# Side-chain preferences at an antibody interface with a PemK/MazF toxin

A binder at this site must cover exposed nonpolar side chains while accommodating the arginines, aspartates and backbone groups among them. The target is a type II toxin-antitoxin system PemK/MazF family toxin from the Terrabacteria group, and the binder is an antibody Fv. All structures and effects on binding described here come from computation, not from experiment.

Target sequence: MSDPIVVGDVVSARFPTQNPQGREQEGIRPALVIGVPQKLGIPRFPLIIVAPMTSDRNQIWAAASPTLYPQLATGEAGLPQNSIILLDQVRAIDSNRIVRYLGSLSSDRYRRIFNSLQTMLLP

Starting Fv: VH: QVQLVQSGAEVKKPGASVKVSCKASGYTLKYRIFEWVRQAPRQGLEWMGEINFHFGSVRLNQKFKDRVTMTRDTSTSTVYMELSSLRSEDTAVYYCARNSEPSPMAYWGQGTLVTVSS VL: DIVMTQTPLSLSVTPGQPASISCRSSQSVESDYGFYYVYWYLHKPGQPPQLLIYEASNRASGVPDRFSGSGSGTDFTLKISRVEAEDVGVYYCMQIWTPLRTFGGGTKVEIK

Predicted structure:
Amino acid sequence: MSDPIVVGDVVSARFPTQNPQGREQEGIRPALVIGVPQKLGIPRFPLIIVAPMTSDRNQIWAAASPTLYPQLATGEAGLPQNSIILLDQVRAIDSNRIVRYLGSLSSDRYRRIFNSLQTMLLP
Amino acid sequence: QVQLVQSGAEVKKPGASVKVSCKASGYTLKYRIFEWVRQAPRQGLEWMGEINFHFGSVRLNQKFKDRVTMTRDTSTSTVYMELSSLRSEDTAVYYCARNSEPSPMAYWGQGTLVTVSS
Amino acid sequence: DIVMTQTPLSLSVTPGQPASISCRSSQSVESDYGFYYVYWYLHKPGQPPQLLIYEASNRASGVPDRFSGSGSGTDFTLKISRVEAEDVGVYYCMQIWTPLRTFGGGTKVEIK
């Protein structure tokens, strides 16, 4: 078997429209893989846990909270443009929503993002 | 040098089922998607569905969803498409195809002719 | 469902002359990141289809320079700058913007 999907991988994925509507990201966009349920057992469904991204257009809210909204450069992990990771938008998606693999973060970069996630989740 | 080798041609009667195999060799990807496309005589290409090789998850064209099953065998690098309740209009060449990193359906099998006749 | 409409249905081209094929989608196939989810395939007689162009304008590996793709929004074009005998076949556009893949109806290219 070739290399599996692992945390730190970046994929392009389809984020569904929510009903009722909210503030969750929608549409086709890059996403960081932050969880692979198979590591904990045999999942009911082939889901992955991801954080979606949006284009970095020098938004003030991202600069104000860089730990919550980490910034990635064009070319990093195969990204086509400067991007912002939305750690407040972590969600599960069905693997059938993945469009393609873009690349992977370095171990150092992923660890820093993981530390931010850990901070958000700890009591 | 990715190669997709499909099973041989089949002749079936209406109401039967057919299962076409597609064995992949050559370089692999982290995220492999296999797609099935058919072409009936004098018709264009028609997408039937896809299977994610790693997760085994399937997406089907709604036209076929009650009649098509797609599976894979990771130990043999083989994907399968089974079409049930065959009708004469299912006579077609059935292709499997696999993605490259930037592109869907970058590598194609040789095609499998399925003929449905009474 | 996204309908992909190709024109013309067929072309008869003198060798060495250009050819142009149009593909129009029923809705935009452009992402927020500026990707165009349109692909072009050539189905030659006696062979399986082959990928020519990915993401509207990028040539696939091994595809000659005489093939080029362009377009945006709903309007996409495949051009062959100098048609050769081995270019004979049926050309298809295809989209992956929606989970349901759809092909255009095809454009047959023949040599005069």

Numbering is sequential along each chain. Antibody residues carry the prefix VH or VL, and unprefixed residues belong to the toxin. Each candidate is made from the running best and compared with it.

## VH CDR-H2 and the accompanying loops

Histidine in place of VH Phe55 is predicted to weaken binding. The phenyl ring lies against Ile5, Pro46, Ile48 and Ser95, a largely nonpolar patch that probably suits a polar imidazole less well. The candidate cannot be placed reliably, so its contacts are unknown.

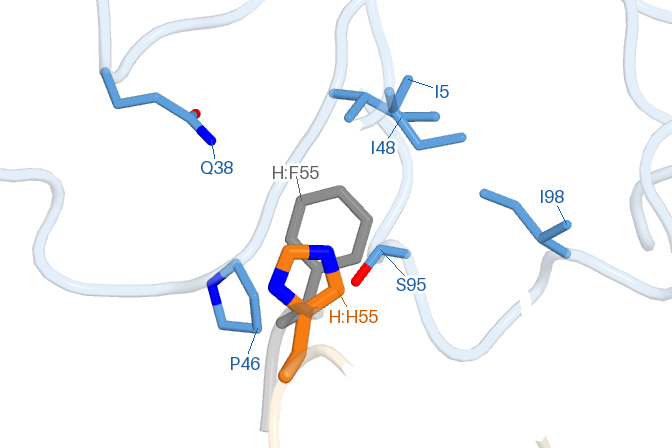
Histidine (orange) in place of VH Phe55 (gray), with toxin Ile5, Pro46, Ile48 and Ser95 (blue). In every panel, a dashed line is a polar contact in that particular model; the description keeps to bonds found in a majority of the models.

With arginine in place of VH Phe55 and valine in place of VL Ile96, the modelled interaction gets much weaker. No dependable structure results. Burying a charge in the nonpolar patch is a plausible cost, although VL Ile96, whose backbone bonds to Arg14, changes too.

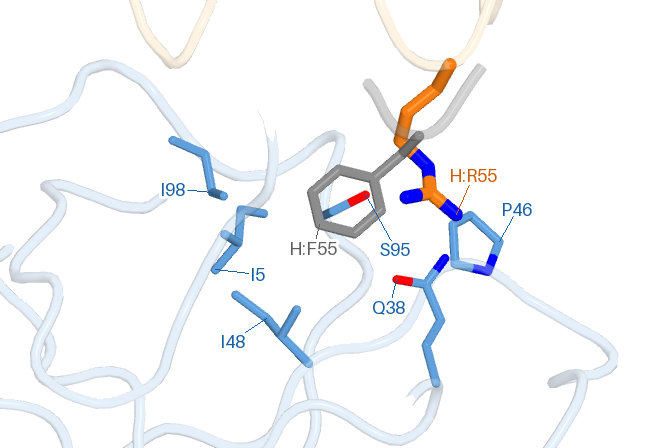
Arginine in place of VH Phe55, with Ile5, Pro46, Ile48 and Ser95.

Methionine in place of VH Phe53 with tyrosine in place of VH Glu101 is predicted to be very harmful. The phenylalanine has no consistent toxin contact, and the glutamate only grazes Arg100 and Tyr101. These contacts do not explain the loss, and the candidate's placement is uncertain.

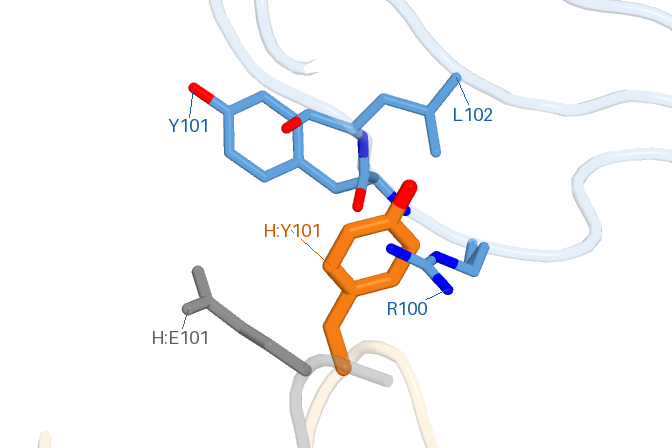
Tyrosine in place of VH Glu101, overlaid on the earlier pose beside Arg100, Tyr101 and Leu102.

Methionine in place of VL Phe35 and phenylalanine in place of VL Ile96 leave predicted binding about the same. The new ring reaches Val99 while its backbone keeps the bond to Arg14, but methionine scarcely meets Pro80, and VH Arg59 loses its bond to Asn96. Gains and losses may cancel, and neither replacement is kept.

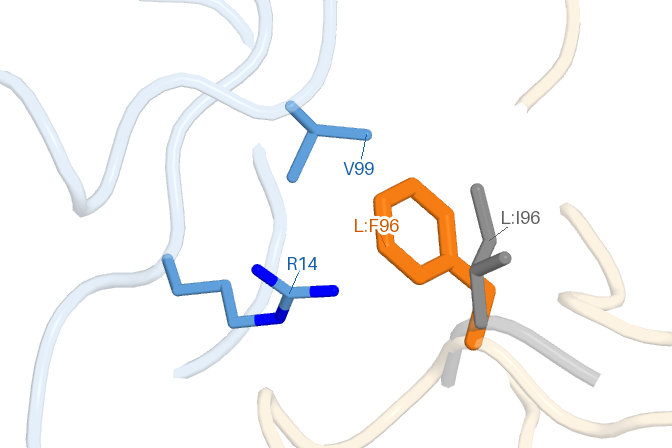
Phenylalanine in place of VL Ile96, with Arg14 and Val99.

Isoleucine in place of VH Phe55 with arginine in place of VL Phe35 is expected to reduce affinity sharply. Rings disappear from both the Ile5 patch and Pro80, and no reliable binding geometry remains. Either replacement could be responsible.

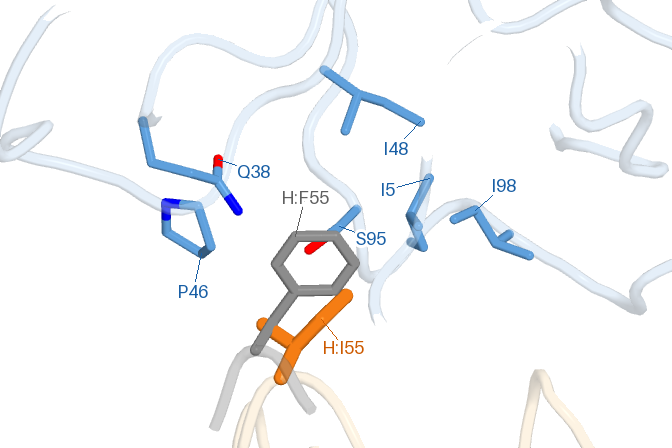
Isoleucine in place of VH Phe55, with Ile5, Pro46, Ile48 and Ser95.

Tyrosine in place of VH His54 and asparagine in place of VL Arg101 are predicted to strengthen binding greatly. Tyrosine rests on Ile5, which histidine only brushes, and asparagine removes a positive charge near Arg14. VH Lys30 also gains contact with Ile5, and VH Phe55 with Ile98, although VL Trp97 and VL Thr98 lose backbone bonds to Arg14. Better packing and reduced repulsion may both contribute. This candidate becomes the running best.

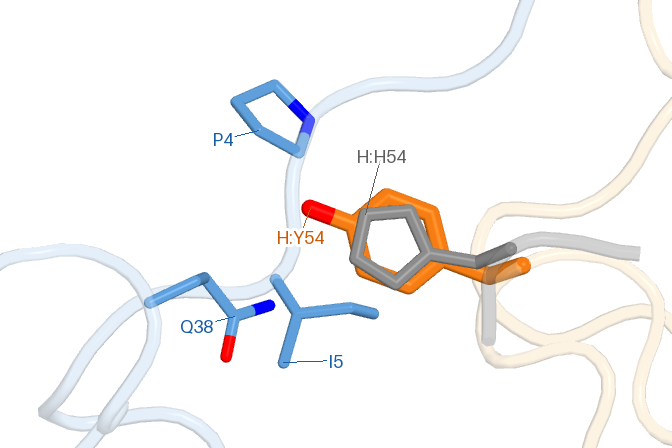
Tyrosine in place of VH His54, with Pro4, Ile5 and Gln38.

## The CDR1 loops and their neighbours

Isoleucine in place of VH Ser57 with asparagine in place of VL Tyr33 makes the modelled interaction far weaker. The serine hydrogen-bonds to Ser95 and Asn96. The tyrosine fits among Pro30, Thr54, Ser55, Pro80 and Gln81, bonding to Ser83 and the Thr54 backbone. Isoleucine lacks a hydroxyl and asparagine lacks the ring's reach, so both sites probably suffer, though the new geometry is unresolved.

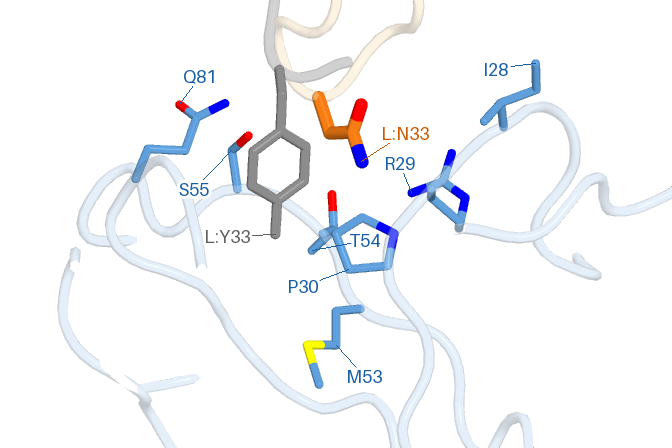
Asparagine in place of VL Tyr33, with Pro30, Thr54, Ser55 and Gln81.

Serine in place of VH Lys30 and leucine in place of VL Tyr37 are predicted to be harmful. Leucine preserves contact with Ile28. Serine bonds to the Asp3 backbone but gives up lysine's salt bridge to Asp9 and its packing against Asp3, Ile5 and Tyr101, the likelier source of the loss.

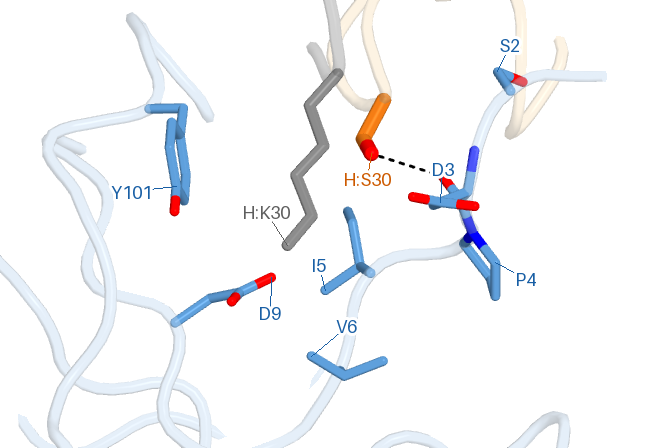
Serine in place of VH Lys30, with Asp3, Ile5, Asp9 and Tyr101.

Lysines in place of VH Arg32 and VH Tyr54 are expected to reduce affinity greatly. The first loses a marginal contact with Ser2, while the second still lies against Ile5. Nearby, VH Lys30 loses its hold on Pro4 and Ile5, and VH Glu101 loses a backbone bond to Arg100, suggesting a disturbance beyond the replaced residues.

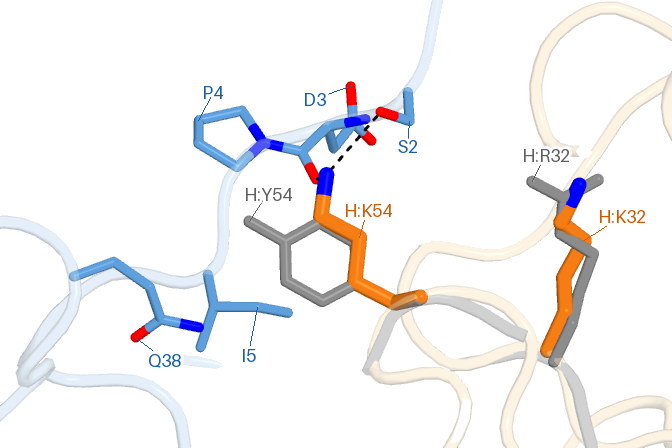
Lysines in place of VH Arg32 and VH Tyr54, with Ser2, Pro4 and Ile5.

Valine in place of VH Tyr31 is predicted to be helpful and is carried forward. Tyrosine bonds to Asp9 and touches Ile5, Val11, Ile98 and Tyr101, whereas valine sits against Ile98, Arg100 and Tyr101. VH Ile33 now meets Val99, and VH Glu101 forms a salt bridge with Arg100. The smaller side chain may let these loops settle closer, outweighing the lost hydrogen bond and some lost CDR-H2 packing.

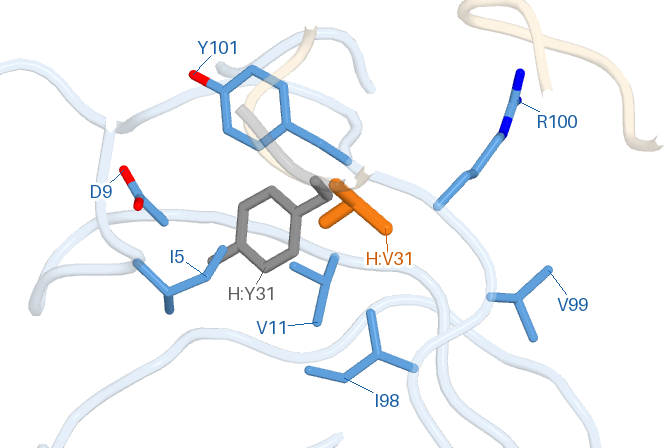
Valine in place of VH Tyr31, with Asp9, Ile98, Arg100 and Tyr101.

With valine in place of VH Pro102 and isoleucine in place of VL Phe35, the modelled interaction gets stronger, and both enter the running best. Valine, like proline, only skims Arg100, and isoleucine keeps contact with Pro80 but not Gln81. VL Tyr33 gains a bond to Thr54 and loses one to Ser55, while the salt bridges from VH Glu101 and VL Glu55 to Arg100 disappear. The contacts offer no clear reason for the gain.

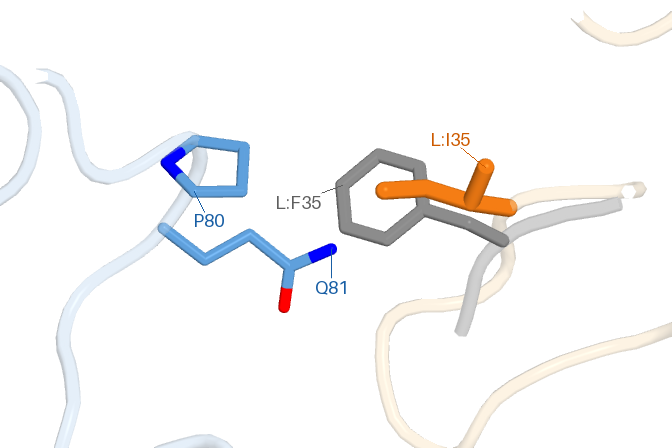
Isoleucine in place of VL Phe35, with Pro80 and Gln81.

## Around toxin Ile28, Arg100 and the N-terminus

Arginine in place of VL Tyr37 with valine in place of VL Ile96 is predicted to weaken binding. Arginine still touches Ile28 and adds a hydrogen bond to Ser12, and valine retains the backbone bond to Arg14. The contacts show no obvious loss, but an added cation may be unwelcome on this arginine-bearing surface.

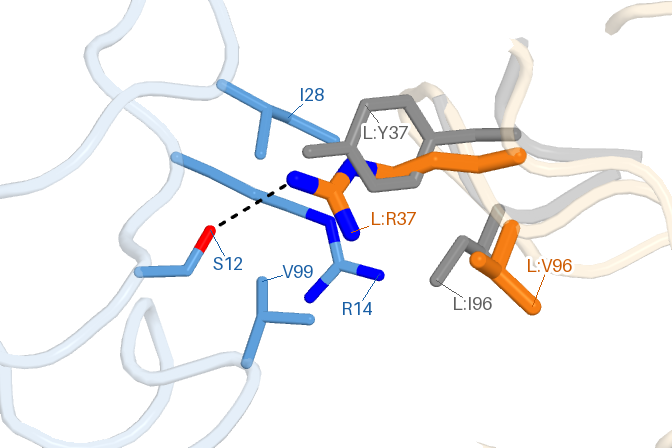
Arginine in place of VL Tyr37 and valine in place of VL Ile96, with Ser12, Arg14, Ile28 and Val99.

Methionine in place of VH Val31 and serine in place of VH Val58 are predicted to be harmless but bring no gain, and are not kept. Methionine holds Ile98 and trades Arg100 and Tyr101 for Ile5. Serine preserves the bond to Asn96, presumably because the antibody's backbone makes it.

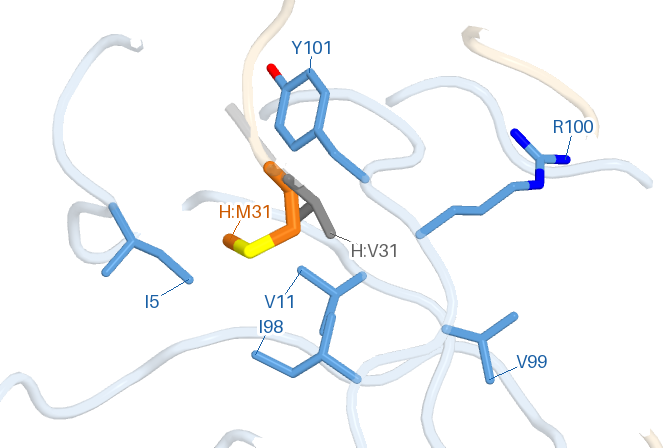
Methionine in place of VH Val31, with Ile5, Ile98, Arg100 and Tyr101.

Histidine in place of VH Arg32 leaves expected affinity essentially unchanged, so the running best stands. A hydrogen bond to Ser2 gives way to packing, and VH Thr28 reaches Met1, apparently an even exchange.

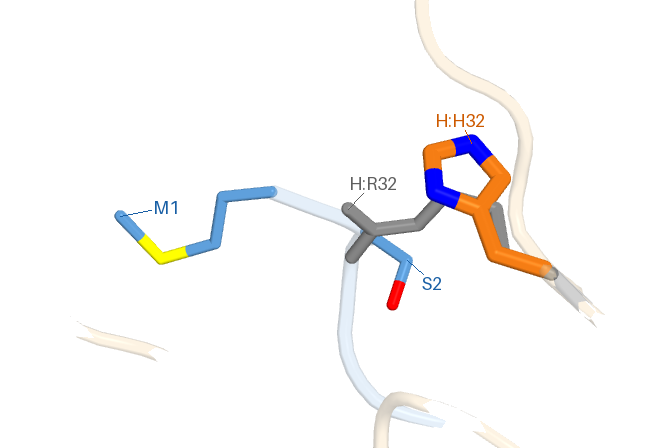
Histidine in place of VH Arg32, with Met1 and Ser2.

Methionine in place of VH Glu50 with leucine in place of VH Glu101 is predicted to be neutral and is not adopted. Methionine and VH Arg59 gain contact with Asn96, while leucine maintains the backbone bond to Arg100. Neither carboxylate appears essential in this background.

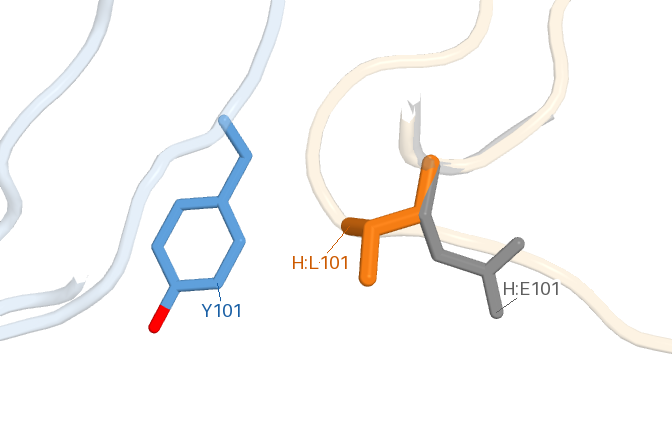
Leucine in place of VH Glu101, with Tyr101.

Alanine in place of VH Val102 and arginine in place of VL Tyr37 are expected to reduce affinity. The faint contact with Arg100 and the packing against Ile28 persist, and VL Asp32 gains a bond to Thr54, so the contacts do not account for the result. Both candidates carrying VL Arg37 fare worse, which implicates it without isolating it.

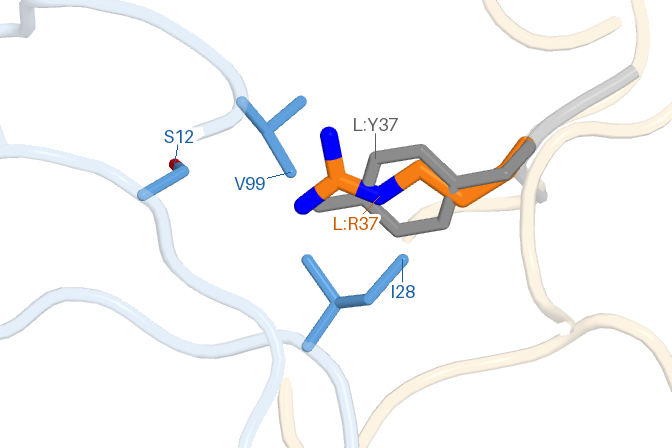
Arginine in place of VL Tyr37, with Ser12, Ile28 and Val99.

## The whole interface

The best design of the series carries VH Val31, VH Tyr54, VH Val102, VL Ile35 and VL Asn101. It is predicted to bind far more strongly than the starting Fv, through a confidently modelled interface.

Final Fv: VH: QVQLVQSGAEVKKPGASVKVSCKASGYTLKVRIFEWVRQAPRQGLEWMGEINFYFGSVRLNQKFKDRVTMTRDTSTSTVYMELSSLRSEDTAVYYCARNSEVSPMAYWGQGTLVTVSS VL: DIVMTQTPLSLSVTPGQPASISCRSSQSVESDYGIYYVYWYLHKPGQPPQLLIYEASNRASGVPDRFSGSGSGTDFTLKISRVEAEDVGVYYCMQIWTPLNTFGGGTKVEIK

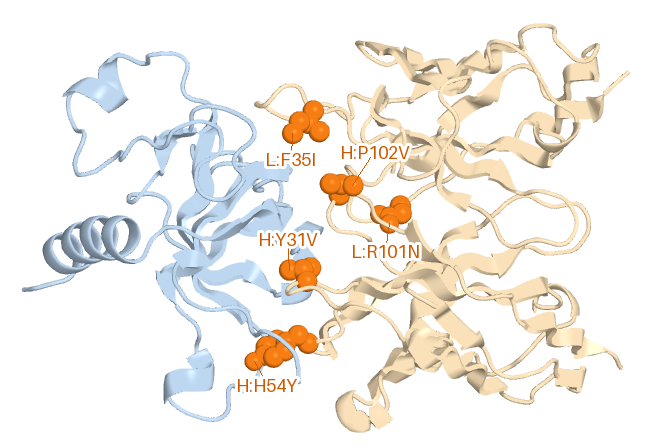
The final complex, with the toxin pale blue, the Fv pale orange and side chains that differ from the start as orange spheres.

The predictions favor two aromatic anchors: VH Phe55 on the patch formed by Ile5, Pro46, Ile48 and Ile98, and VL Tyr33 among Pro30, Thr54 and Gln81. Polar support comes from VH Lys30 pairing with Asp9, VL Asp32 pairing with Arg29, and the small VH Ser57 bonding to Ser95. Beside Ile98, an aliphatic residue such as VH Val31 is preferred to tyrosine.

Paired replacements give less certain support to tyrosine at VH 54 and VL 37, a nonpolar side chain at VL 35, and a neutral one at VL 101 near Arg14. Positions that bind through their backbone, such as VH 58 and VL 96, accept some variation. The predictions argue against replacing the aromatic anchors, shortening VH Lys30, or adding positive charge against the nonpolar surfaces around Ile5, Ile28 and Pro80.